# Building a minibinder against a lysine-rich face of ATG10

The target is the ubiquitin-like-conjugating enzyme ATG10 from *Steinernema*, an enzyme of the autophagy pathway. The site poses a mixed chemical problem. One target helix presents K39, K43, K44 and R47, and a neighboring strand adds K59 and R60, so positive charge is everywhere. Between and beside these lie less polar or aromatic residues: C46, F49, H54 and V57. A binder has to answer the charge without neglecting the rest.

Everything below, contacts and verdicts alike, is a structure prediction model's view of the interface; nothing was measured in a lab.

Target sequence: MEFDGVEMHDDSDDESSPPSTSVLQPKQLGKEEFLENIKQFSKKTCRSFDADEHWIVEKRHGVTHMKNEAIVEGTKSGQALERYISVTYSENYRVPIFWFAFKERDSGRYLSIQDLEKTVDCAAFNWNAAVKNGMSTSLSEHPATGNCLFQCHACETPTLMAFAKNSQNYVFSWLSYMCSQFEIPFKHEWGQ

Starting 90-residue minibinder: LRRFRAFLVSVVAAAFDDDFEPLPPSEAQRRKVAIADRFLEENRERVEEIVEASGAGPDDLPDSVYDEIEEVFREFAEENPEEARRVLNL

Predicted starting complex, target first:
Amino acid sequence: MEFDGVEMHDDSDDESSPPSTSVLQPKQLGKEEFLENIKQFSKKTCRSFDADEHWIVEKRHGVTHMKNEAIVEGTKSGQALERYISVTYSENYRVPIFWFAFKERDSGRYLSIQDLEKTVDCAAFNWNAAVKNGMSTSLSEHPATGNCLFQCHACETPTLMAFAKNSQNYVFSWLSYMCSQFEIPFKHEWGQ
Amino acid sequence: LRRFRAFLVSVVAAAFDDDFEPLPPSEAQRRKVAIADRFLEENRERVEEIVEASGAGPDDLPDSVYDEIEEVFREFAEENPEEARRVLNL
């Protein structure tokens, strides 16, 4: 069997492979499409009665980004924290970039990486889950605000987005994934 | 109808993003709110008619309500382009 099949199929290399779904190409996003996506997404979220669910588009220092600000409670400390999330566009990678920081409400102190490991596990943000799933971050200067925020590394985003089912709003699909990694509440209805 | 304010601010932000960039962030926000509030003041009856015609309860408005309100806003902005820009101080 093996002898007959192999020799007869040398001339027919086309039997060697099933139809490939590897036609999936890394998927990037143009800047104009990014701007349209965040504007539409923002309007969907701003229908909510809960201001913590609002994603707000703003432009600062020539940079348009989308932000979400919420008050959360650290499960270990019980203290009130201001959670800041921002979405920017990377010209170099041509994908969205996820940024975050936490600030103590009483002191105004920003949490360090060590603080995140000890403090921020709550129903609205799970740092430990994201780290277990391989999330990689670094502290960087935010291009719109100038503040130092944690930046999630984006080098795998084009490959990830090749599997996205909702092609009408790239940012919705991408942000749904990012929020799932941090266990941030996210509503499917924001995609339509 | 305070419930539509945040939504209208987001509509204003999407429509006039470049116009707000030169302003300090707090001033930009105040003006977006002012435009949204002025729209609601001048179009309250029409917005209320849209909500009532939907037949939906106040806590579960369909997407069509928001789409219709946004269309009314677009008409408002087209009818008052110089007035909107005066509020923006542009």

Each step changed the parent, meaning the best design up to that point. Try guessing each outcome before reading on.

## Step 1: E70Q

E70 sits on the binder's helix 4. In the parent it lay against the target's K43 and formed a salt bridge with it. The mutation kept nearly the same size and removed the negative charge.

Q70 is predicted to impair binding severely, so the starting design remained the parent. The model gave no pose reliable enough to read new contacts from. The likely reason is the lost charge, since a neutral amide cannot form a salt bridge with lysine.

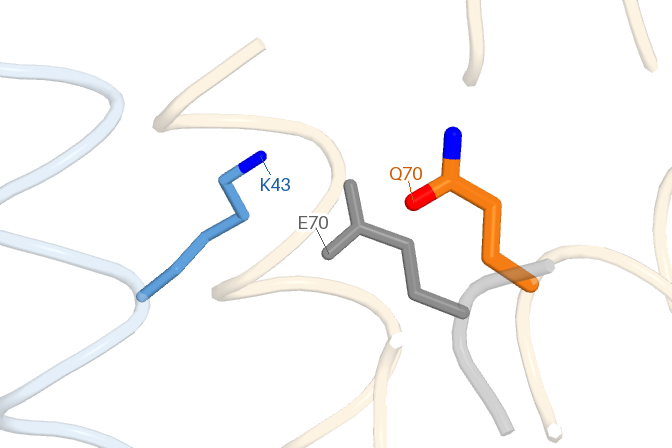
Close-up of E70Q near the target's K43, with the old side chain gray, the new one orange and the target blue; the variant is laid onto the earlier design's pose. Throughout, dashed lines are the polar contacts of just the one model drawn; only those that persist from model to model count as bonds in the text.

## Step 2: F7W

F7, on helix 1, packed against K43 and R47 of the target, while its backbone hydrogen-bonded with the backbone of C46. The mutation swapped one aromatic side chain for a larger one.

The calculation favored W7, which became part of the new parent. It kept all of those contacts and also packed against C46. The bigger aromatic surface may account for the gain.

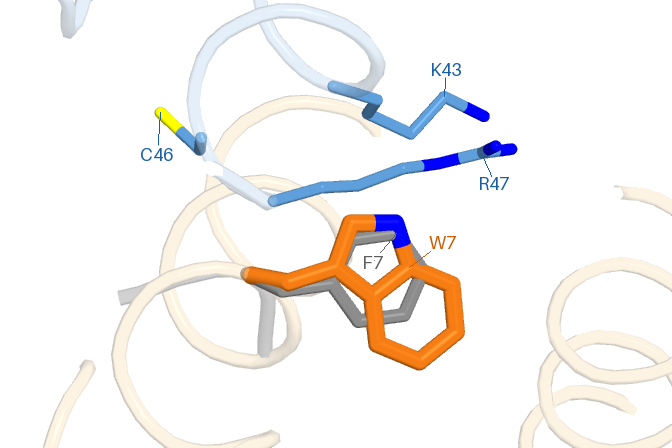
Close-up of F7W with the target's K43, C46 and R47.

## Step 3: K32R

K32, on helix 3, made only marginal contact with the target's V57. The mutation preserved the positive charge and changed the shape of the side chain.

R32 underperformed the parent in silico, by a plain rather than a large margin, and was not carried forward. The arginine had no lasting contact with the target. Losing so slight a touch hardly explains the result, and the contacts offer nothing better.

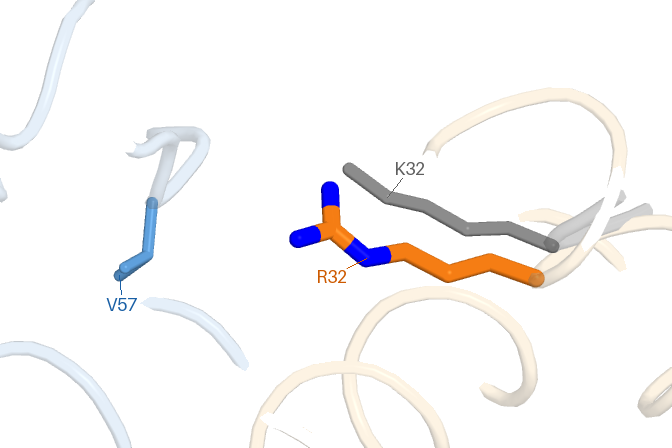
Close-up of K32R with the target's V57.

## Step 4: A6V, D18S and E21D

Three mutations came together. A6, on helix 1, lightly touched C46 and H54. On helix 2, D18 formed a salt bridge with the target's K59. E21, on the same helix, packed against K59, formed a second salt bridge with it, and hydrogen-bonded through its side chain to the backbone of G62.

The combination is expected to reduce affinity greatly, and the parent stayed as it was. V6 still made only light contact, now reaching I56 too. S18 touched nothing steadily, and D21 only grazed K59. The whole pose shifted: W7 lost its backbone hydrogen bond with C46, A14 came off K39 and P25 came off R60. New contacts from D17 to K39, D59 to F49 and Y66 to the backbone of R47 did not compensate. Serine has no charge and aspartate is shorter than glutamate, which probably left K59 without a partner, but the three mutations can't be separated.

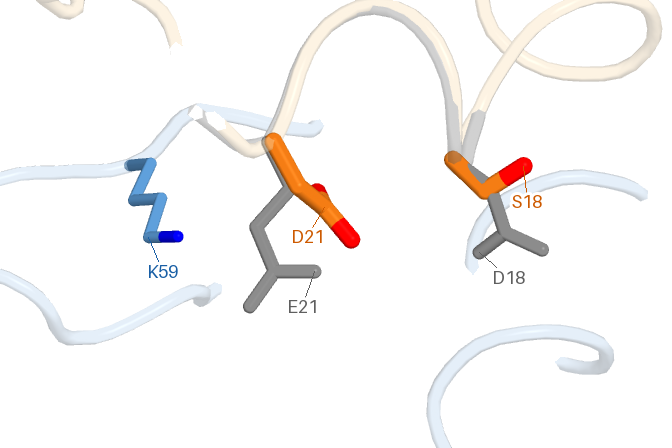
Close-up of E21D and D18S near the target's K59, with the old binder laid onto the new pose.

## Step 5: R3L, D17E and E21L

R3, on helix 1, packed against the target's F49. D17, at the start of helix 2, had only faint contact with K39, K59 and T64. E21 had the same packing, salt bridge and hydrogen bond described in step 4.

This trio is predicted to weaken binding by a wide margin, so the parent was unchanged. L3 still packed against F49, and D59 joined it there. E17 gained a salt bridge with K39 and a hydrogen bond to T64. L21, however, kept only its packing on K59. A plausible reading is that leucine, being nonpolar, could not replace the polar contacts of E21, though no single mutation was isolated.

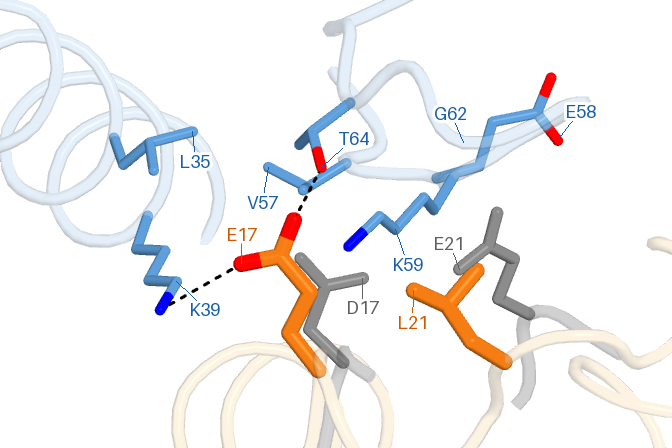
Close-up of D17E and E21L with target residues including K39, K59, G62 and T64.

## Step 6: E21W

Here position 21 changed alone. The parent's E21 packed against K59, paired with its charge and hydrogen-bonded to the backbone of G62.

Tryptophan at 21 was strongly disfavored by the calculation and was dropped. W21 had no steady contact with the target, and the neighboring D18 lost its salt bridge with K59 as well. A bulky, uncharged ring seems a poor match for a spot beside a lysine.

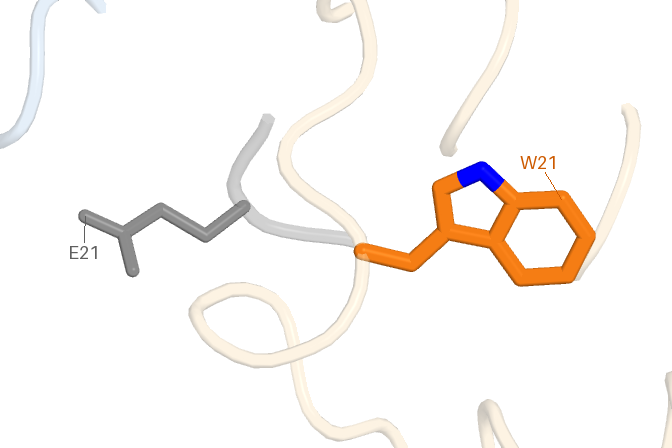
Close-up of E21W, with the old binder laid onto the new pose and no target residue close enough to be drawn.

## Step 7: D18Q

D18 held a salt bridge with the target's K59. The mutation replaced the acid with a longer, neutral, still polar side chain.

In silico, Q18 fell far behind the parent, which was kept. The glutamine found no steady partner on the target, and W7 lost its backbone hydrogen bond with C46, while D59 moved onto F49. The simplest inference is that K59 needs a negative charge from this position, and that polarity alone is not enough.

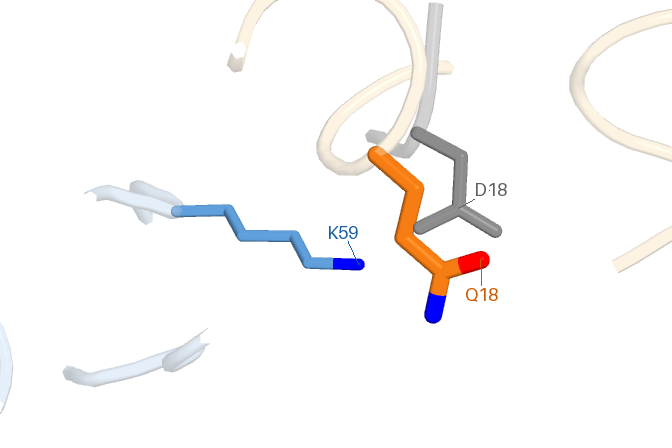
Close-up of D18Q with the target's K59.

## Step 8: F16Y, D17L and Y66F

F16, in the loop before helix 2, had no steady target contact. D17 only brushed K39, K59 and T64. Y66, on helix 4, packed against R47.

Together these are predicted to improve binding, and all three entered the new parent. Y16 still made no steady contact, and F66 packed against R47 as the tyrosine had. L17 now packed against V57 and E58. Elsewhere, the side chain of R3 gained a hydrogen bond to the backbone of R47, and that of E21 gained one to the backbone of H61. Leucine's nonpolar surface suits V57, so L17 may have helped, but the credit can't be divided.

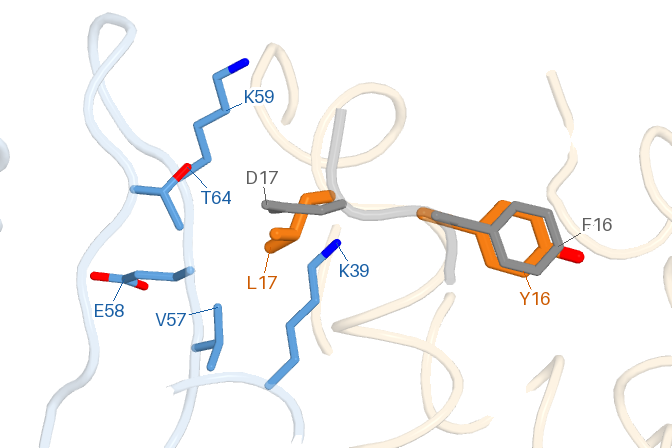
Close-up of D17L and F16Y with target residues including V57, E58 and K59.

## Step 9: S10T

S10, on helix 1, packed against the target's C46. Threonine keeps the hydroxyl and adds a methyl group.

The mutation is expected to reduce affinity sharply, and S10 stayed. T10 still packed against C46, but its neighbors suffered: W7 and V11 both came off K43, and A14 came off K39. A new salt bridge between E70 and R47 did not make up for this. The extra bulk may have crowded a tight part of the helix pairing.

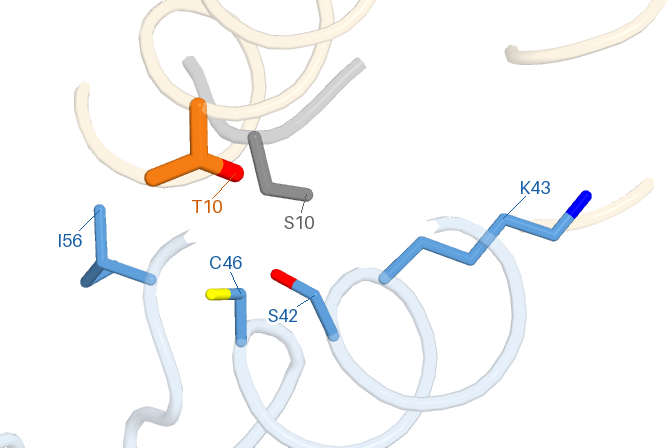
Close-up of S10T with the target's S42, K43, C46 and I56.

## Step 10: F76W

F76, on helix 4, had no steady contact with the target. The mutation enlarged an aromatic residue away from the interface.

The prediction was essentially a tie with the parent, so F76 was retained. W76 made no steady contact either, though D59 now packed against F49. A position that does not touch the target would be expected to matter little.

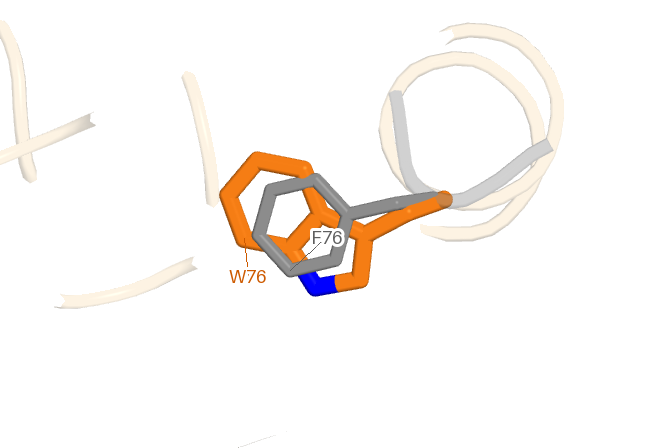
Close-up of F76W, with no target residue close enough to be drawn.

## Step 11: F66Y and E70L

F66 packed against R47, and E70 both packed against K43 and formed a salt bridge with it. One mutation restored the starting tyrosine at 66; the other put a nonpolar side chain at 70.

The pair is predicted to weaken binding drastically, and the parent carried on. No trustworthy pose came out, so the new contacts can't be described. The loss of the acid at 70 is the likelier cause, in keeping with step 1, but F66Y was not tested alone.

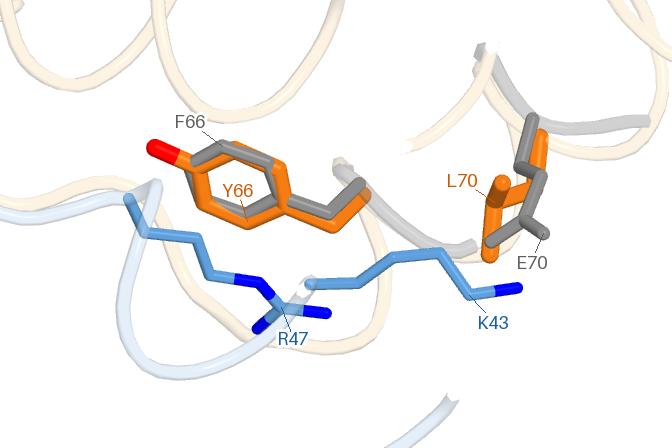
Close-up of F66Y and E70L near the target's K43 and R47, with the variant laid onto the earlier design's pose.

## Step 12: E21Q

In this parent, E21 packed against K59, formed a salt bridge with it, and hydrogen-bonded to the backbone of both H61 and G62. Glutamine is similar in size but neutral.

The calculation saw no real difference, and E21 stayed in the parent. Q21 still packed against K59 and still hydrogen-bonded to the backbone of G62, losing the salt bridge and the bond to H61. Glutamine's size and polarity probably preserve enough of the role, with D18 still available to K59.

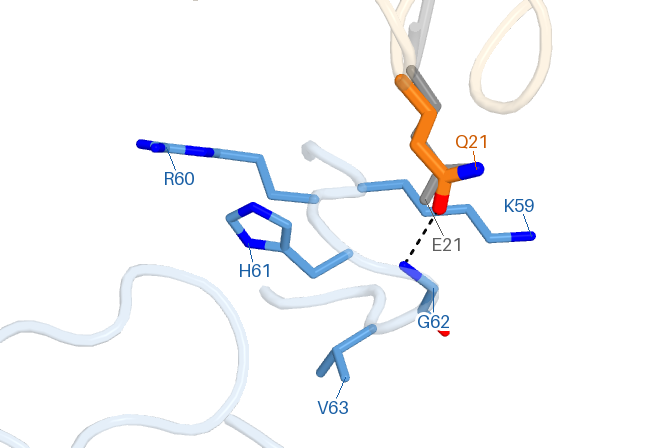
Close-up of E21Q with target residues including K59, H61 and G62.

## Step 13: A6P and W7F

A6 touched C46 and H54 only lightly. W7 packed against K43 and R47 and kept its backbone hydrogen bond with C46. The second mutation returned position 7 to its starting phenylalanine.

The pair outperformed the parent in silico and replaced it. P6 now packed against H54, and F7 kept every contact listed for W7. L17 added packing on K59, while D63 lost a salt bridge with K44. Proline offers more nonpolar surface than alanine, which may help at H54, but the two mutations were not separated.

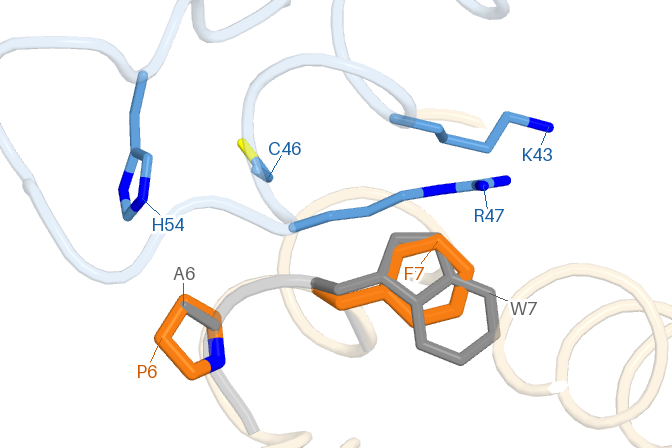
Close-up of W7F and A6P with the target's K43, C46, R47 and H54.

## Step 14: P6A and F7L

P6 packed against H54. F7 packed against K43 and R47, with its backbone bonded to that of C46. The mutations restored alanine at 6 and put a nonaromatic side chain at 7.

This double change is predicted to impair binding heavily, so P6 and F7 remained. A6 went back to light contact with C46 and H54. L7 kept only R47, losing K43 and the backbone bond with C46, and S10 came off K43. Alanine at 6 had served in earlier parents, so the missing aromatic ring is the likelier culprit, though this was not isolated.

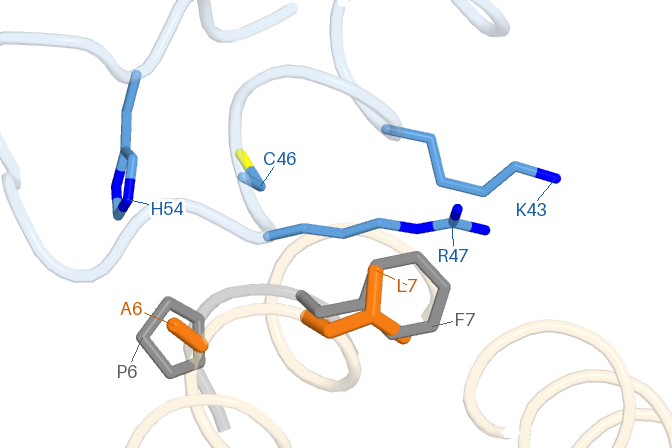
Close-up of F7L and P6A with the target's K43, C46, R47 and H54.

## Step 15: R3Y, E21I and D67N

R3 packed against F49 and hydrogen-bonded to the backbone of R47. E21 packed against K59, formed a salt bridge with it, and bonded to the backbone of H61 and G62. D67, on helix 4, formed a salt bridge with R47.

The model strongly disfavored the trio, and the parent was kept. It gave no dependable pose, so the replacements' contacts are unknown. Removing the charge of D67 and the polarity of E21 could each contribute; the blame can't be assigned.

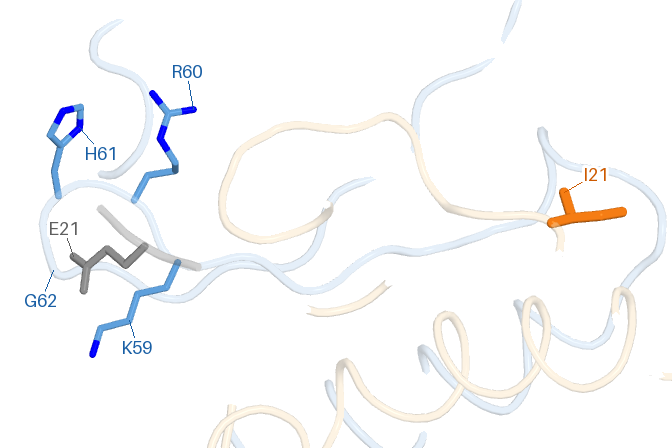
Close-up of E21I near the target's K59, R60, H61 and G62, with the variant laid onto the earlier design's pose.

## The best design

The overall best was the parent set in step 13. It differs from the start by A6P, F16Y, D17L and Y66F, and is predicted to bind far better.

Final sequence: LRRFRPFLVSVVAAAYLDDFEPLPPSEAQRRKVAIADRFLEENRERVEEIVEASGAGPDDLPDSVFDEIEEVFREFAEENPEEARRVLNL

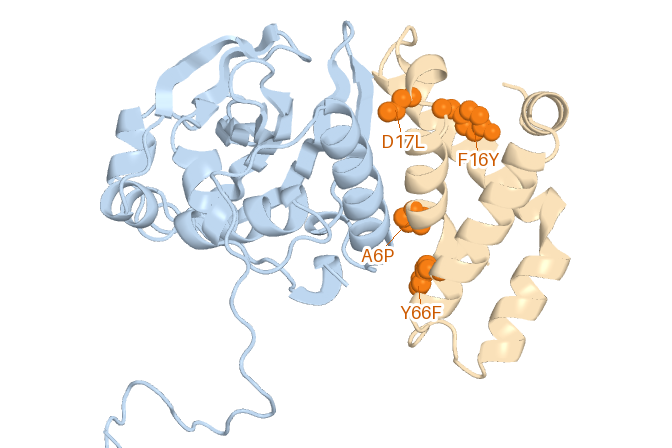
The whole final complex, with the target pale blue, the binder pale orange and the side chains that differ from the start shown as orange spheres.

## What this target wants from a binder

The predictions favor acids placed opposite particular basic residues. D18 facing K59 and E70 facing K43 look most important: a neutral glutamine at either one cost a great deal by itself. D63 and D67 both pair with R47 in the final model, but D63 was never changed and D67 only within a group, so their value is less certain.

Position 21 appears to want a side chain that is long and polar. Glutamate and glutamine were about equal, while tryptophan alone was much worse. Aspartate, leucine and isoleucine appeared only in losing combinations.

On helix 1, the predictions favor an aromatic residue at 7, where both phenylalanine and tryptophan worked, and a small serine at 10, where even one extra methyl was costly. Proline at 6 and leucine at 17 offer nonpolar surface to H54 and V57, but each arrived with other mutations, so their benefit is only probable.

The things to avoid are neutralizing D18 or E70, putting bulk at 10 or a large ring at 21, and assuming that any new contact pays for a lost one. Several losing variants gained contacts too.